# Antibody Fv against an SDR family oxidoreductase from Bacillales

The target is an SDR family NAD(P)-dependent oxidoreductase from Bacillales; the sequence shown may be one domain of it.

Target: MNTQQKVWFITGCSTGFGRELAEKVIESGYKVVASARKLEAIQDLKELNEENVITVALDVTEKDQVQAAVDKAVKEFGRIDVLVNNAGIGYFGAVEE

Starting antibody, heavy chain (HC) and light chain (LC), each numbered sequentially from its first residue: VH: EVQLVESGGGLVQPGGSLRLSCAASGLTISYHHMSWVRQAPGKGLEWVSVFSDDGNTNNADSVKGRFTISRDNSKNTLYLQMNSLRAEDTAVYYCARQNGSNILGVWGQGTTVTVSS VL: DIQMTQSPSSLSASVGDRVTITCRASQSIDTKLNWYQQKPGKAPKLLIYAASQLRSGVPSRFSGSGSGTDFTLTISSLQPEDFAIYYCQESSSPGFAVTFGPGTKVDIK

Folding the sequences together gives this model.
């Protein structure tokens, strides 16, 4: 089988929309990089499927953390297909400019 | 390691009250929906109550008006206040973490409530 | 309100047998159906979520299928540790309410 699943990267996954989205994407069988400022707020997202989910502590206002999170996502899953910047303005926005 | 530990069960007369506790470790309860599920002797599982991560609550019709779910974030503990207890409330009460898709992925070992004269 | 039924209520099978348990919802719940295993004196344990997704750490001999109203849990080769009661649970109800099926007891011959 030579099928690549899409890889989602979602910021702000501890509560609200970001968390609900992360849960739905995981339950749909996609690979997910879920991030939050505090890792403990999102570690449970791995409980359903550890193979498809990685969790990252990320403050989107910190450039080094943004780069480290992207590097980890690419190292573990090989790609990022969908980026949802739910946490708001940060270095992800600056890069797009 | 994630753990949920229930306590506060016991023997109580009909019309009496009990408060159950569910202490969490390895899991911060304020980030999750937390629920109580009960199981009467020899019977199946019955959902009782949920405290959502945003502070809203919902109770099964069978306990509405008698049971109140609450949460103390500083103690990382969920509570179930049970009033006006009836014989049919006799059960093992489980605390569980419930996600936004109503999947119950983490359970405690339960605490037993017996309502009899 | 969604009513859940399970069939059979109990069964006996030998180690190595293929075991099939069915669950029916009173209305369509798409794939919003979870399966739990409960051993005597223990809390339930999630096996399958979203009808067919295997929870991490659950042995691959367990599988789930179905959508709409009819769902199946299959144990491809029954093991001694699979002696338990299995419950389905709909996850479609609003307000975080859930309904469990009545359970299926699996005994080893």
């Amino acid at each position: 089988m030579n099928t690549q699943q899409k890889v989602w990267f979602i910021t702000g996954c501890s509560t609200g929309f970001g968390r609900e989205l992360a849960e739905k994407v995981i339950e749909s069988g996609y690979k997910v990089v879920a991030s939050a400022r505090k890792l403990e707020a999102i570690q449970d997202l791995k409980e359903l499927n550890e193979e498809n989910v990685i969790t990252v502590a990320l403050d989107v206002t910190e450039k080094d953390q943004v780069q480290a999170a992207v590097d980890k996502a690419v190292k573990e899953f090989g790609r990022i297909d969908v980026l949802v910047n739910n946490a708001g303005i940060g270095y992800f926005g600056a890069v797009e400019e | 390691e994630v753990q949920l530990v229930e306590s506060g069960g016991g023997l109580v007369q009909p019309g009496g009250s009990l408060r159950l506790s569910c202490a969490a470790s390895g899991l911060t309860i304020s980030y999750h929906h937390m629920s109580w599920v009960r199981q009467a002797p020899g019977k199946g599982l019955e959902w009782v109550s949920v405290f959502s991560d945003d502070g809203n609550t919902n109770n099964a019709d069978s306990v509405k008006g008698r049971f109140t779910i609450s949460r103390d974030n500083s103690k990382n503990t969920l509570y179930l206040q049970m009033n006006s207890l009836r014989a049919e409330d006799t059960a093992v009460y489980y605390c569980a973490r419930q996600n936004g898709s109503n999947i119950l992925g983490v359970w405690g070992q339960g605490t037993t409530v017996t309502v009899s004269s | 309100d969604i009513q859940m039924t399970q069939s059979p209520s109990s069964l006996s099978a030998s180690v190595g047998d293929r075991v099939t348990i069915t669950c029916r919802a009173s209305q369509s719940i798409d794939t919003k159906l979870n399966w739990y295993q409960q051993k005597p004196g223990k809390a339930p344990k999630l096996l399958i979520y979203a009808a067919s997704q295997l929870r991490s750490g659950v042995p691959s001999r367990f599988s789930g299928s179905g959508s709409g109203t009819d769902f199946t849990l299959t144990i491809s080769s029954l093991q001694p540790e699979d002696f338990a009661i299995y419950y389905c649970q709909e996850s479609s109800s609003p307000g975080f309410a859930v309904t469990f099926g009545p359970g299926t007891k699996v005994d080893i011959k």

Nothing here was measured in a laboratory: the structures are computed models, and each effect was called from the interface score of a structure prediction model.

## HC CDR-H3: Arg97, Ser101 and Gly105

The first mutant carried HC p.Arg97Met in the starting design. Arg97 sits in CDR-H3, where it packed against the target's Asp44 and formed salt bridges with the target's Asp44 and Glu47. The mutation was predicted to impair binding, so the starting design remained the best design so far. Met97 was not placed with confidence, so its contacts cannot be read. Methionine has no charge to offer the two acids, which probably explains the loss.

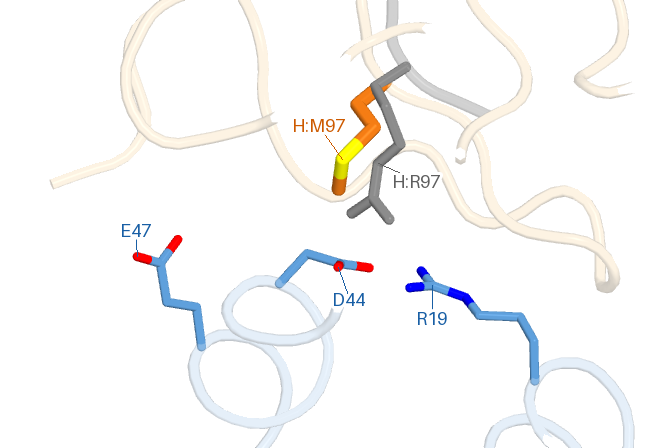
HC p.Arg97Met in close-up, with the old side chain in gray, the new one in orange and the target's Arg19, Asp44 and Glu47 in blue. Each close-up shows one of several predicted models, with close polar atoms joined by dashes; the description keeps to bonds found in a majority of the models.

The next mutant, HC p.Arg97Ser, replaced the same arginine and its salt bridges to the target's Asp44 and Glu47 with a small polar side chain. It ranked worse than the starting design, which was kept. The model gave no reliable position for Ser97. Serine is neutral as well as short, so the missing positive charge is again the likely reason.

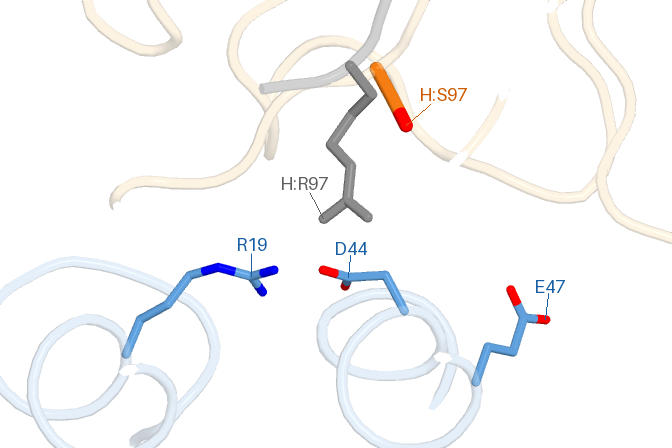
HC p.Arg97Ser beside the target's Arg19, Asp44 and Glu47.

HC p.Ser101Tyr came next, also in CDR-H3. Ser101 hydrogen-bonded to the target's Glu27. With tyrosine there, the modelled interface deteriorated greatly, and the starting design still stood. Tyr101 had no dependable pose. Its large ring may have been too big for the space that serine had filled.

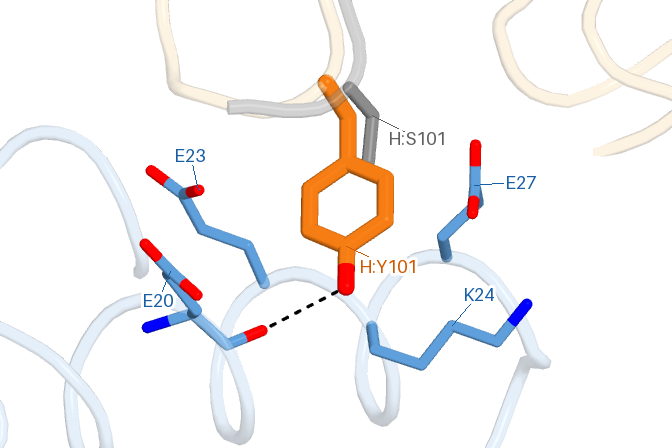
HC p.Ser101Tyr beside the target's Glu20, Glu23, Lys24 and Glu27.

In the mutant HC p.Gly105Trp, the change fell near the end of CDR-H3, at a glycine with no steady contact to the target. Predicted binding was much reduced, and the mutation was not kept. Trp105 could not be placed confidently. Tryptophan is the largest side chain and glycine has none, so bulk is the probable problem, though the contacts do not show how it acted.

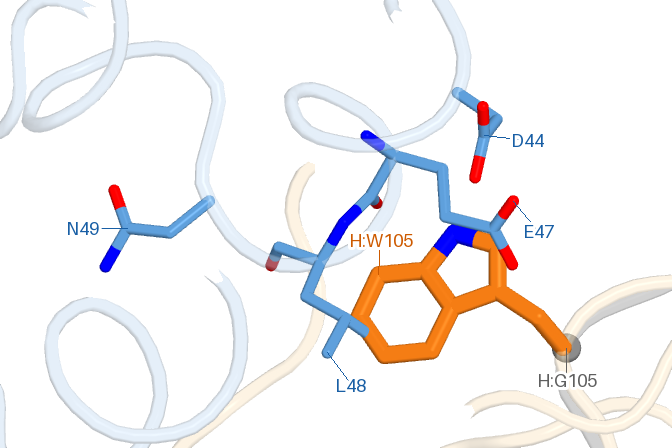
HC p.Gly105Trp laid onto the earlier design's pose, with the target's Asp44, Glu47, Leu48 and Asn49.

## LC framework: Tyr49

LC p.Tyr49Trp changed a framework residue that packed on the target's Glu27 and Leu48. The mutant ranked worse than the starting design, which was retained. Trp49 itself touched more of the target, packing on Ile26, Glu27 and Leu48. Elsewhere, however, HC His32 lost its packing on the target's Asp44, and HC Asn99 and the backbone of HC Gly100 lost their contacts with the target's Glu23. The larger ring system may have gained local contact at the expense of the heavy chain's fit.

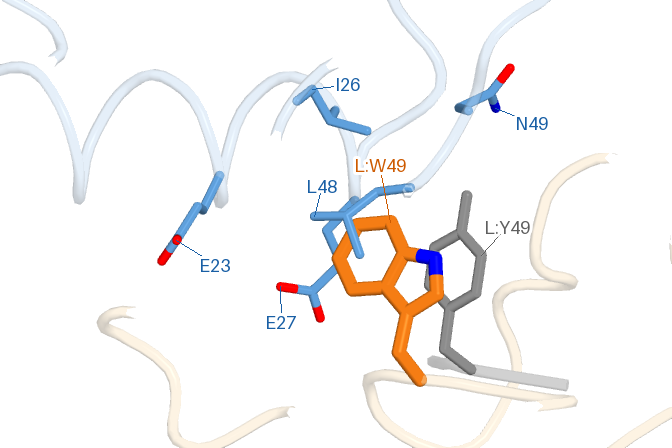
LC p.Tyr49Trp beside the target's Glu23, Ile26, Glu27, Leu48 and Asn49.

## HC CDR-H1: Tyr31

HC p.Tyr31Asp altered CDR-H1, where Tyr31 packed on the target's Glu40 and Ala41. It was predicted to impair binding, and the starting design stayed in place. Asp31 had no confident position. Aspartate lacks the aromatic ring that did the packing, and its negative charge would be a poor match for Glu40; either could account for the result.

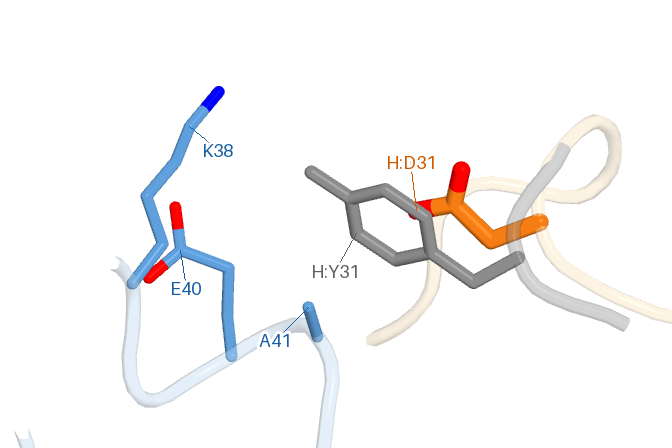
HC p.Tyr31Asp beside the target's Lys38, Glu40 and Ala41.

HC p.Tyr31Thr tested a smaller, uncharged residue in place of the tyrosine that packed on the target's Glu40 and Ala41. Predicted binding was reduced here too, and the mutation was dropped. Thr31 packed on the target's Thr15 instead, while HC Arg97 gained a salt bridge with the target's Glu23. That extra salt bridge did not make up the difference, which probably reflects the lost aromatic surface.

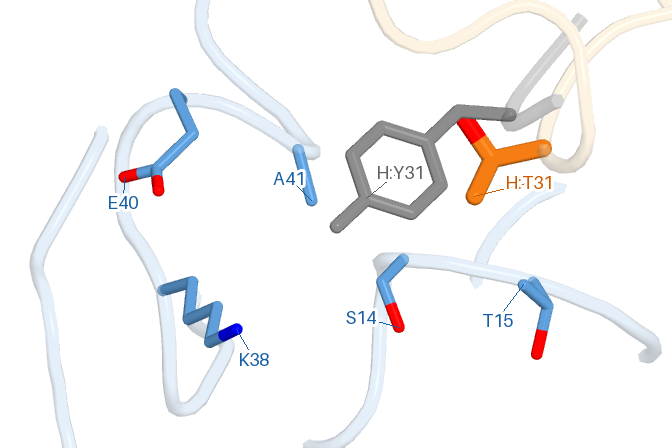
HC p.Tyr31Thr beside the target's Ser14, Thr15, Lys38, Glu40 and Ala41.

## HC CDR-H3: Ser101 again

HC p.Ser101Leu returned to the serine that hydrogen-bonded to the target's Glu27. The mutation was predicted to improve binding, and this mutant became the best design so far. Leu101 packed on the target's Glu23 and Glu27. LC Lys32 gained a salt bridge with Glu27, and the backbone of HC Thr28 gained a hydrogen bond to the target's Glu40, although HC Asn99 no longer packed on Glu23. Leucine's greasy side chain probably paid off by covering the carbon-rich parts of the two glutamates, which appears to have outweighed the lost hydrogen bond.

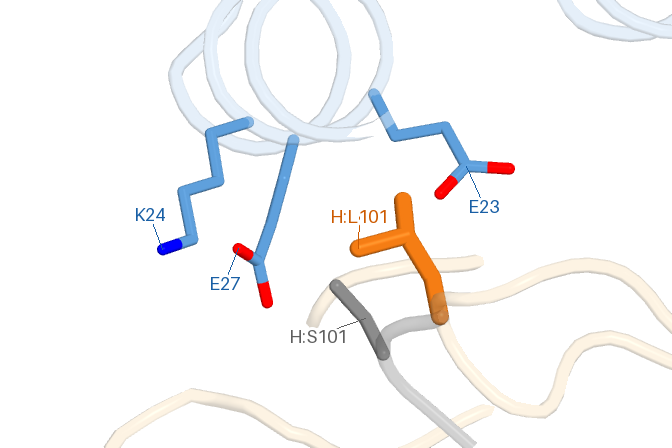
HC p.Ser101Leu beside the target's Glu23, Lys24 and Glu27.

## LC CDR-L2: Arg55

LC p.Arg55Met was made in the design carrying HC Leu101. Arg55 had bridged the target's Glu47 in the starting model, but in this one it was seen packing on the target's Leu48. The mutant ranked worse, and the HC Leu101 design was kept. Met55 still packed on Leu48, so that contact does not explain the drop. LC Lys32 lost its salt bridge with the target's Glu27. Losing a positive charge near the target's acids is a plausible cause.

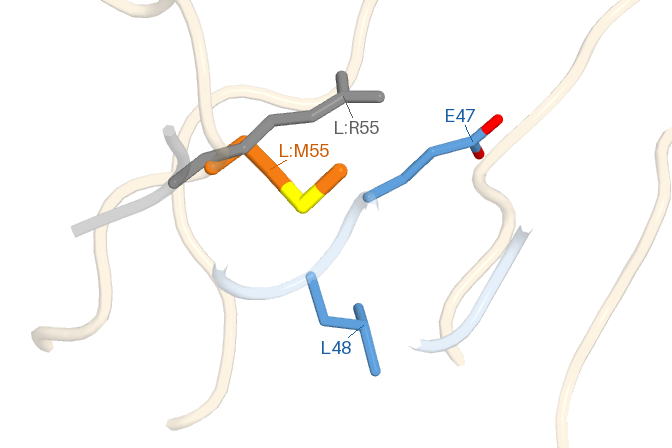
LC p.Arg55Met beside the target's Glu47 and Leu48.

## HC CDR-H3: Arg97, Gly100 and Leu101

HC p.Arg97Tyr revisited the arginine that, in the best design so far, packed on the target's Asp44 and formed a salt bridge with its Glu47. The modelled interface deteriorated greatly, and arginine was kept. Tyr97 did make contacts, hydrogen-bonding to the target's Arg19 and Asp44 and packing on Asp44. Polar contact alone was evidently not enough in the model; as with methionine and serine, the positive charge was gone.

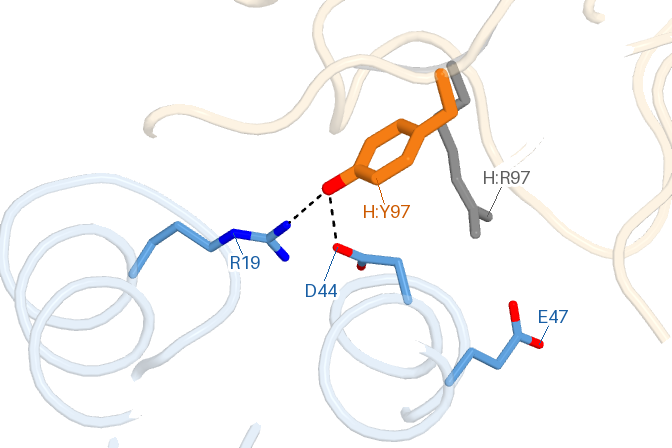
HC p.Arg97Tyr beside the target's Arg19, Asp44 and Glu47.

HC p.Gly100Arg put a long, charged side chain on a glycine whose backbone hydrogen-bonded to the target's Glu23. Predicted binding was much reduced, and the best design so far did not change. Arg100 had no trustworthy pose. A positive charge might have been expected to suit Glu23, so the size of the side chain is the likelier obstacle.

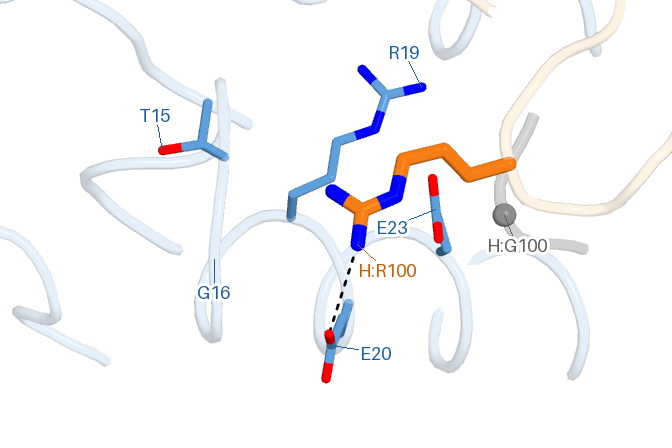
HC p.Gly100Arg beside the target's Thr15, Gly16, Arg19, Glu20 and Glu23.

HC p.Leu101Gly removed the leucine side chain that packed on the target's Glu23 and Glu27. The mutant ranked worse, and Leu101 stayed. Gly101 made only slight contact with the same two glutamates. HC Asn99 packed on Glu23 again, but the LC Lys32 salt bridge with Glu27 disappeared. The missing hydrophobic side chain is the simplest explanation.

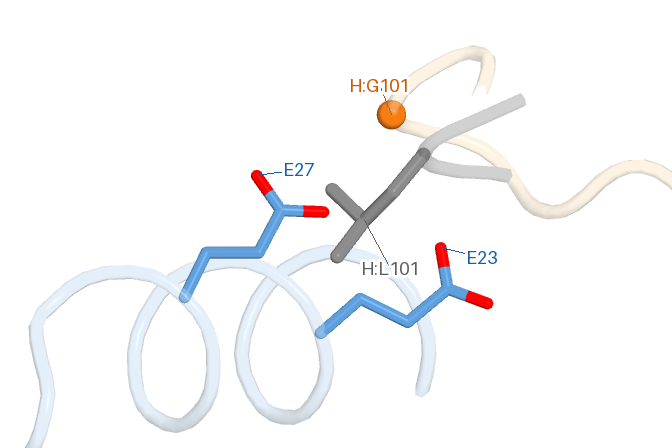
HC p.Leu101Gly beside the target's Glu23 and Glu27.

## LC CDR-L1: Thr31 and Lys32

LC p.Thr31Pro changed a CDR-L1 residue that had no steady contact with the target. Predicted binding was improved, and the mutation was carried forward alongside HC Leu101. Pro31 packed on the target's Glu27, while LC Ser56 lost its packing on the target's Glu50. Proline's nonpolar, rigid ring probably gave this position a useful surface that threonine had not provided.

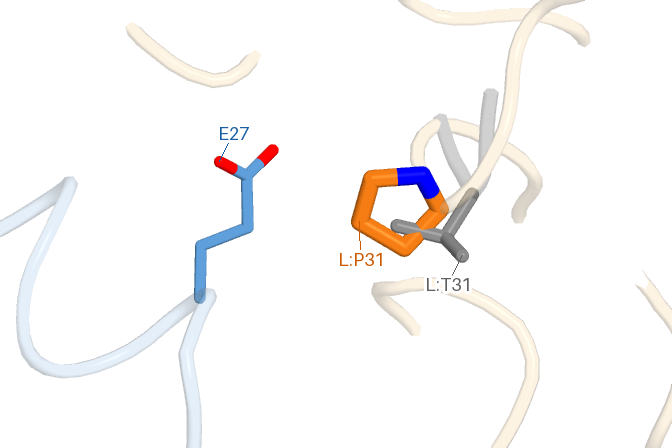
LC p.Thr31Pro beside the target's Glu27.

LC p.Lys32Ala affected the neighbouring lysine, which formed a salt bridge with the target's Glu27 but also lay close to the like-charged Lys24. The mutation was predicted to impair binding, so Lys32 was kept. Ala32 made only slight contact with Glu27. The lost attraction to Glu27 probably mattered more than any relief from Lys24.

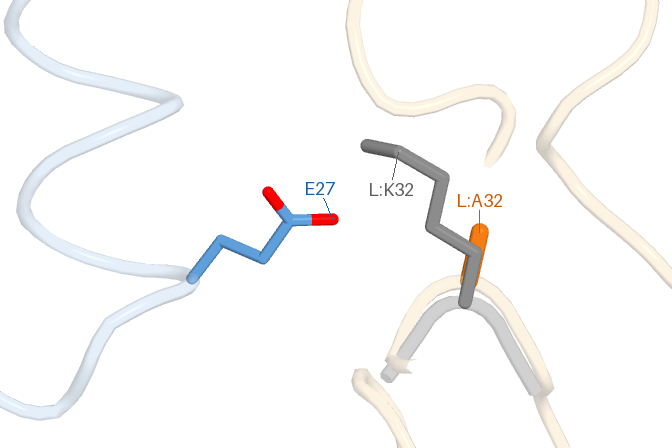
LC p.Lys32Ala beside the target's Glu27.

## HC CDR-H3: Asn99

HC p.Asn99Arg replaced an asparagine that, in the best design so far, made only light contact with the target's Arg19, Glu23, Asp44 and Leu48. The mutant ranked far worse and was set aside. Arg99 was not confidently placed. Its greater length, and its like charge near the target's Arg19, may both have counted against it.

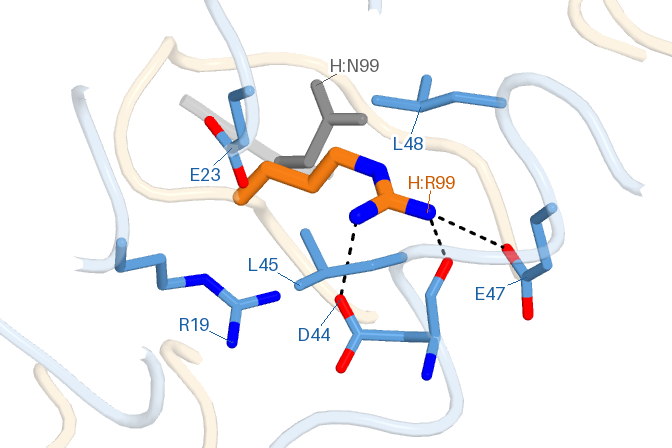
HC p.Asn99Arg beside the target's Arg19, Glu23, Asp44, Leu45, Glu47 and Leu48.

HC p.Asn99Thr tried a side chain closer in size to asparagine, which touched those same four target residues lightly. Predicted binding was again reduced, and Asn99 stayed. Thr99 grazed only the target's Glu23 and Asp44. Such faint contacts, before and after, do not really explain the result.

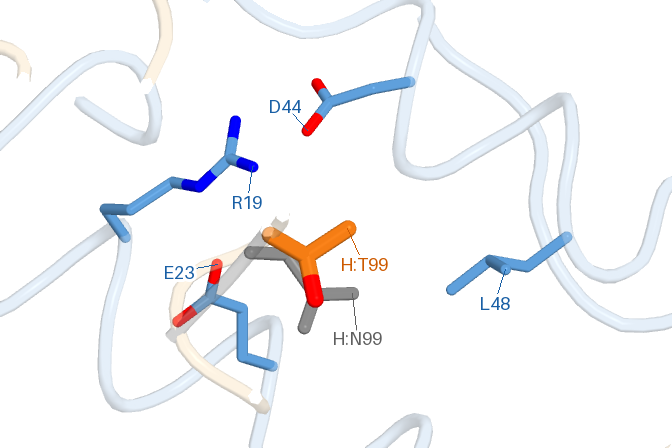
HC p.Asn99Thr beside the target's Arg19, Glu23, Asp44 and Leu48.

## Final design

The best design overall combined HC p.Ser101Leu and LC p.Thr31Pro, and it ranked far better than the starting design.

Final antibody, HC and LC: VH: EVQLVESGGGLVQPGGSLRLSCAASGLTISYHHMSWVRQAPGKGLEWVSVFSDDGNTNNADSVKGRFTISRDNSKNTLYLQMNSLRAEDTAVYYCARQNGLNILGVWGQGTTVTVSS VL: DIQMTQSPSSLSASVGDRVTITCRASQSIDPKLNWYQQKPGKAPKLLIYAASQLRSGVPSRFSGSGSGTDFTLTISSLQPEDFAIYYCQESSSPGFAVTFGPGTKVDIK

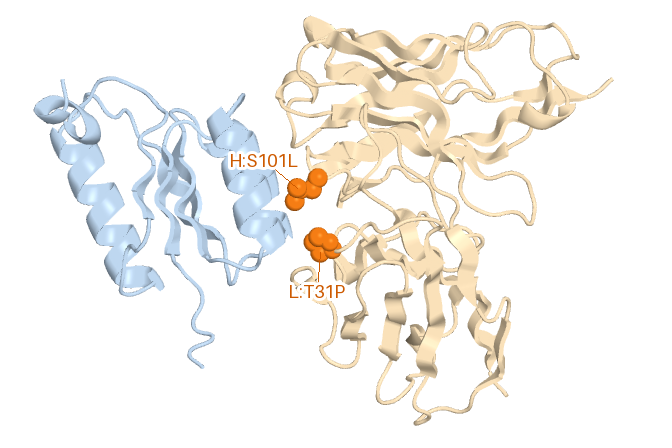
The whole final complex, with the target in pale blue, the binder in pale orange and the side chains that differ from the start as orange spheres.

## What this target wants from a binder

The modelled site is rich in acids, and the predictions favor meeting them with well-placed positive charge. HC position 97 needed arginine near the target's Asp44 and Glu47: methionine, serine and tyrosine all ranked worse. LC Lys32, facing Glu27, and LC Arg55 were also favored over the neutral residues tried. Charge was no cure-all, since arginine at HC 99 or 100 was strongly disfavored.

Between the charges, the predictions favor compact nonpolar contact with the target's glutamates. At HC 101, leucine ranked above serine and glycine, while tyrosine fared very badly in the starting design. Proline at LC 31 also helped. At HC 31, the tyrosine packing on Glu40 and Ala41 was favored over aspartate and threonine, and at LC 49 tyrosine was favored over tryptophan.

Large side chains are best avoided at HC Gly100 and Gly105. HC Asn99 is best left alone, though its contacts do not say why.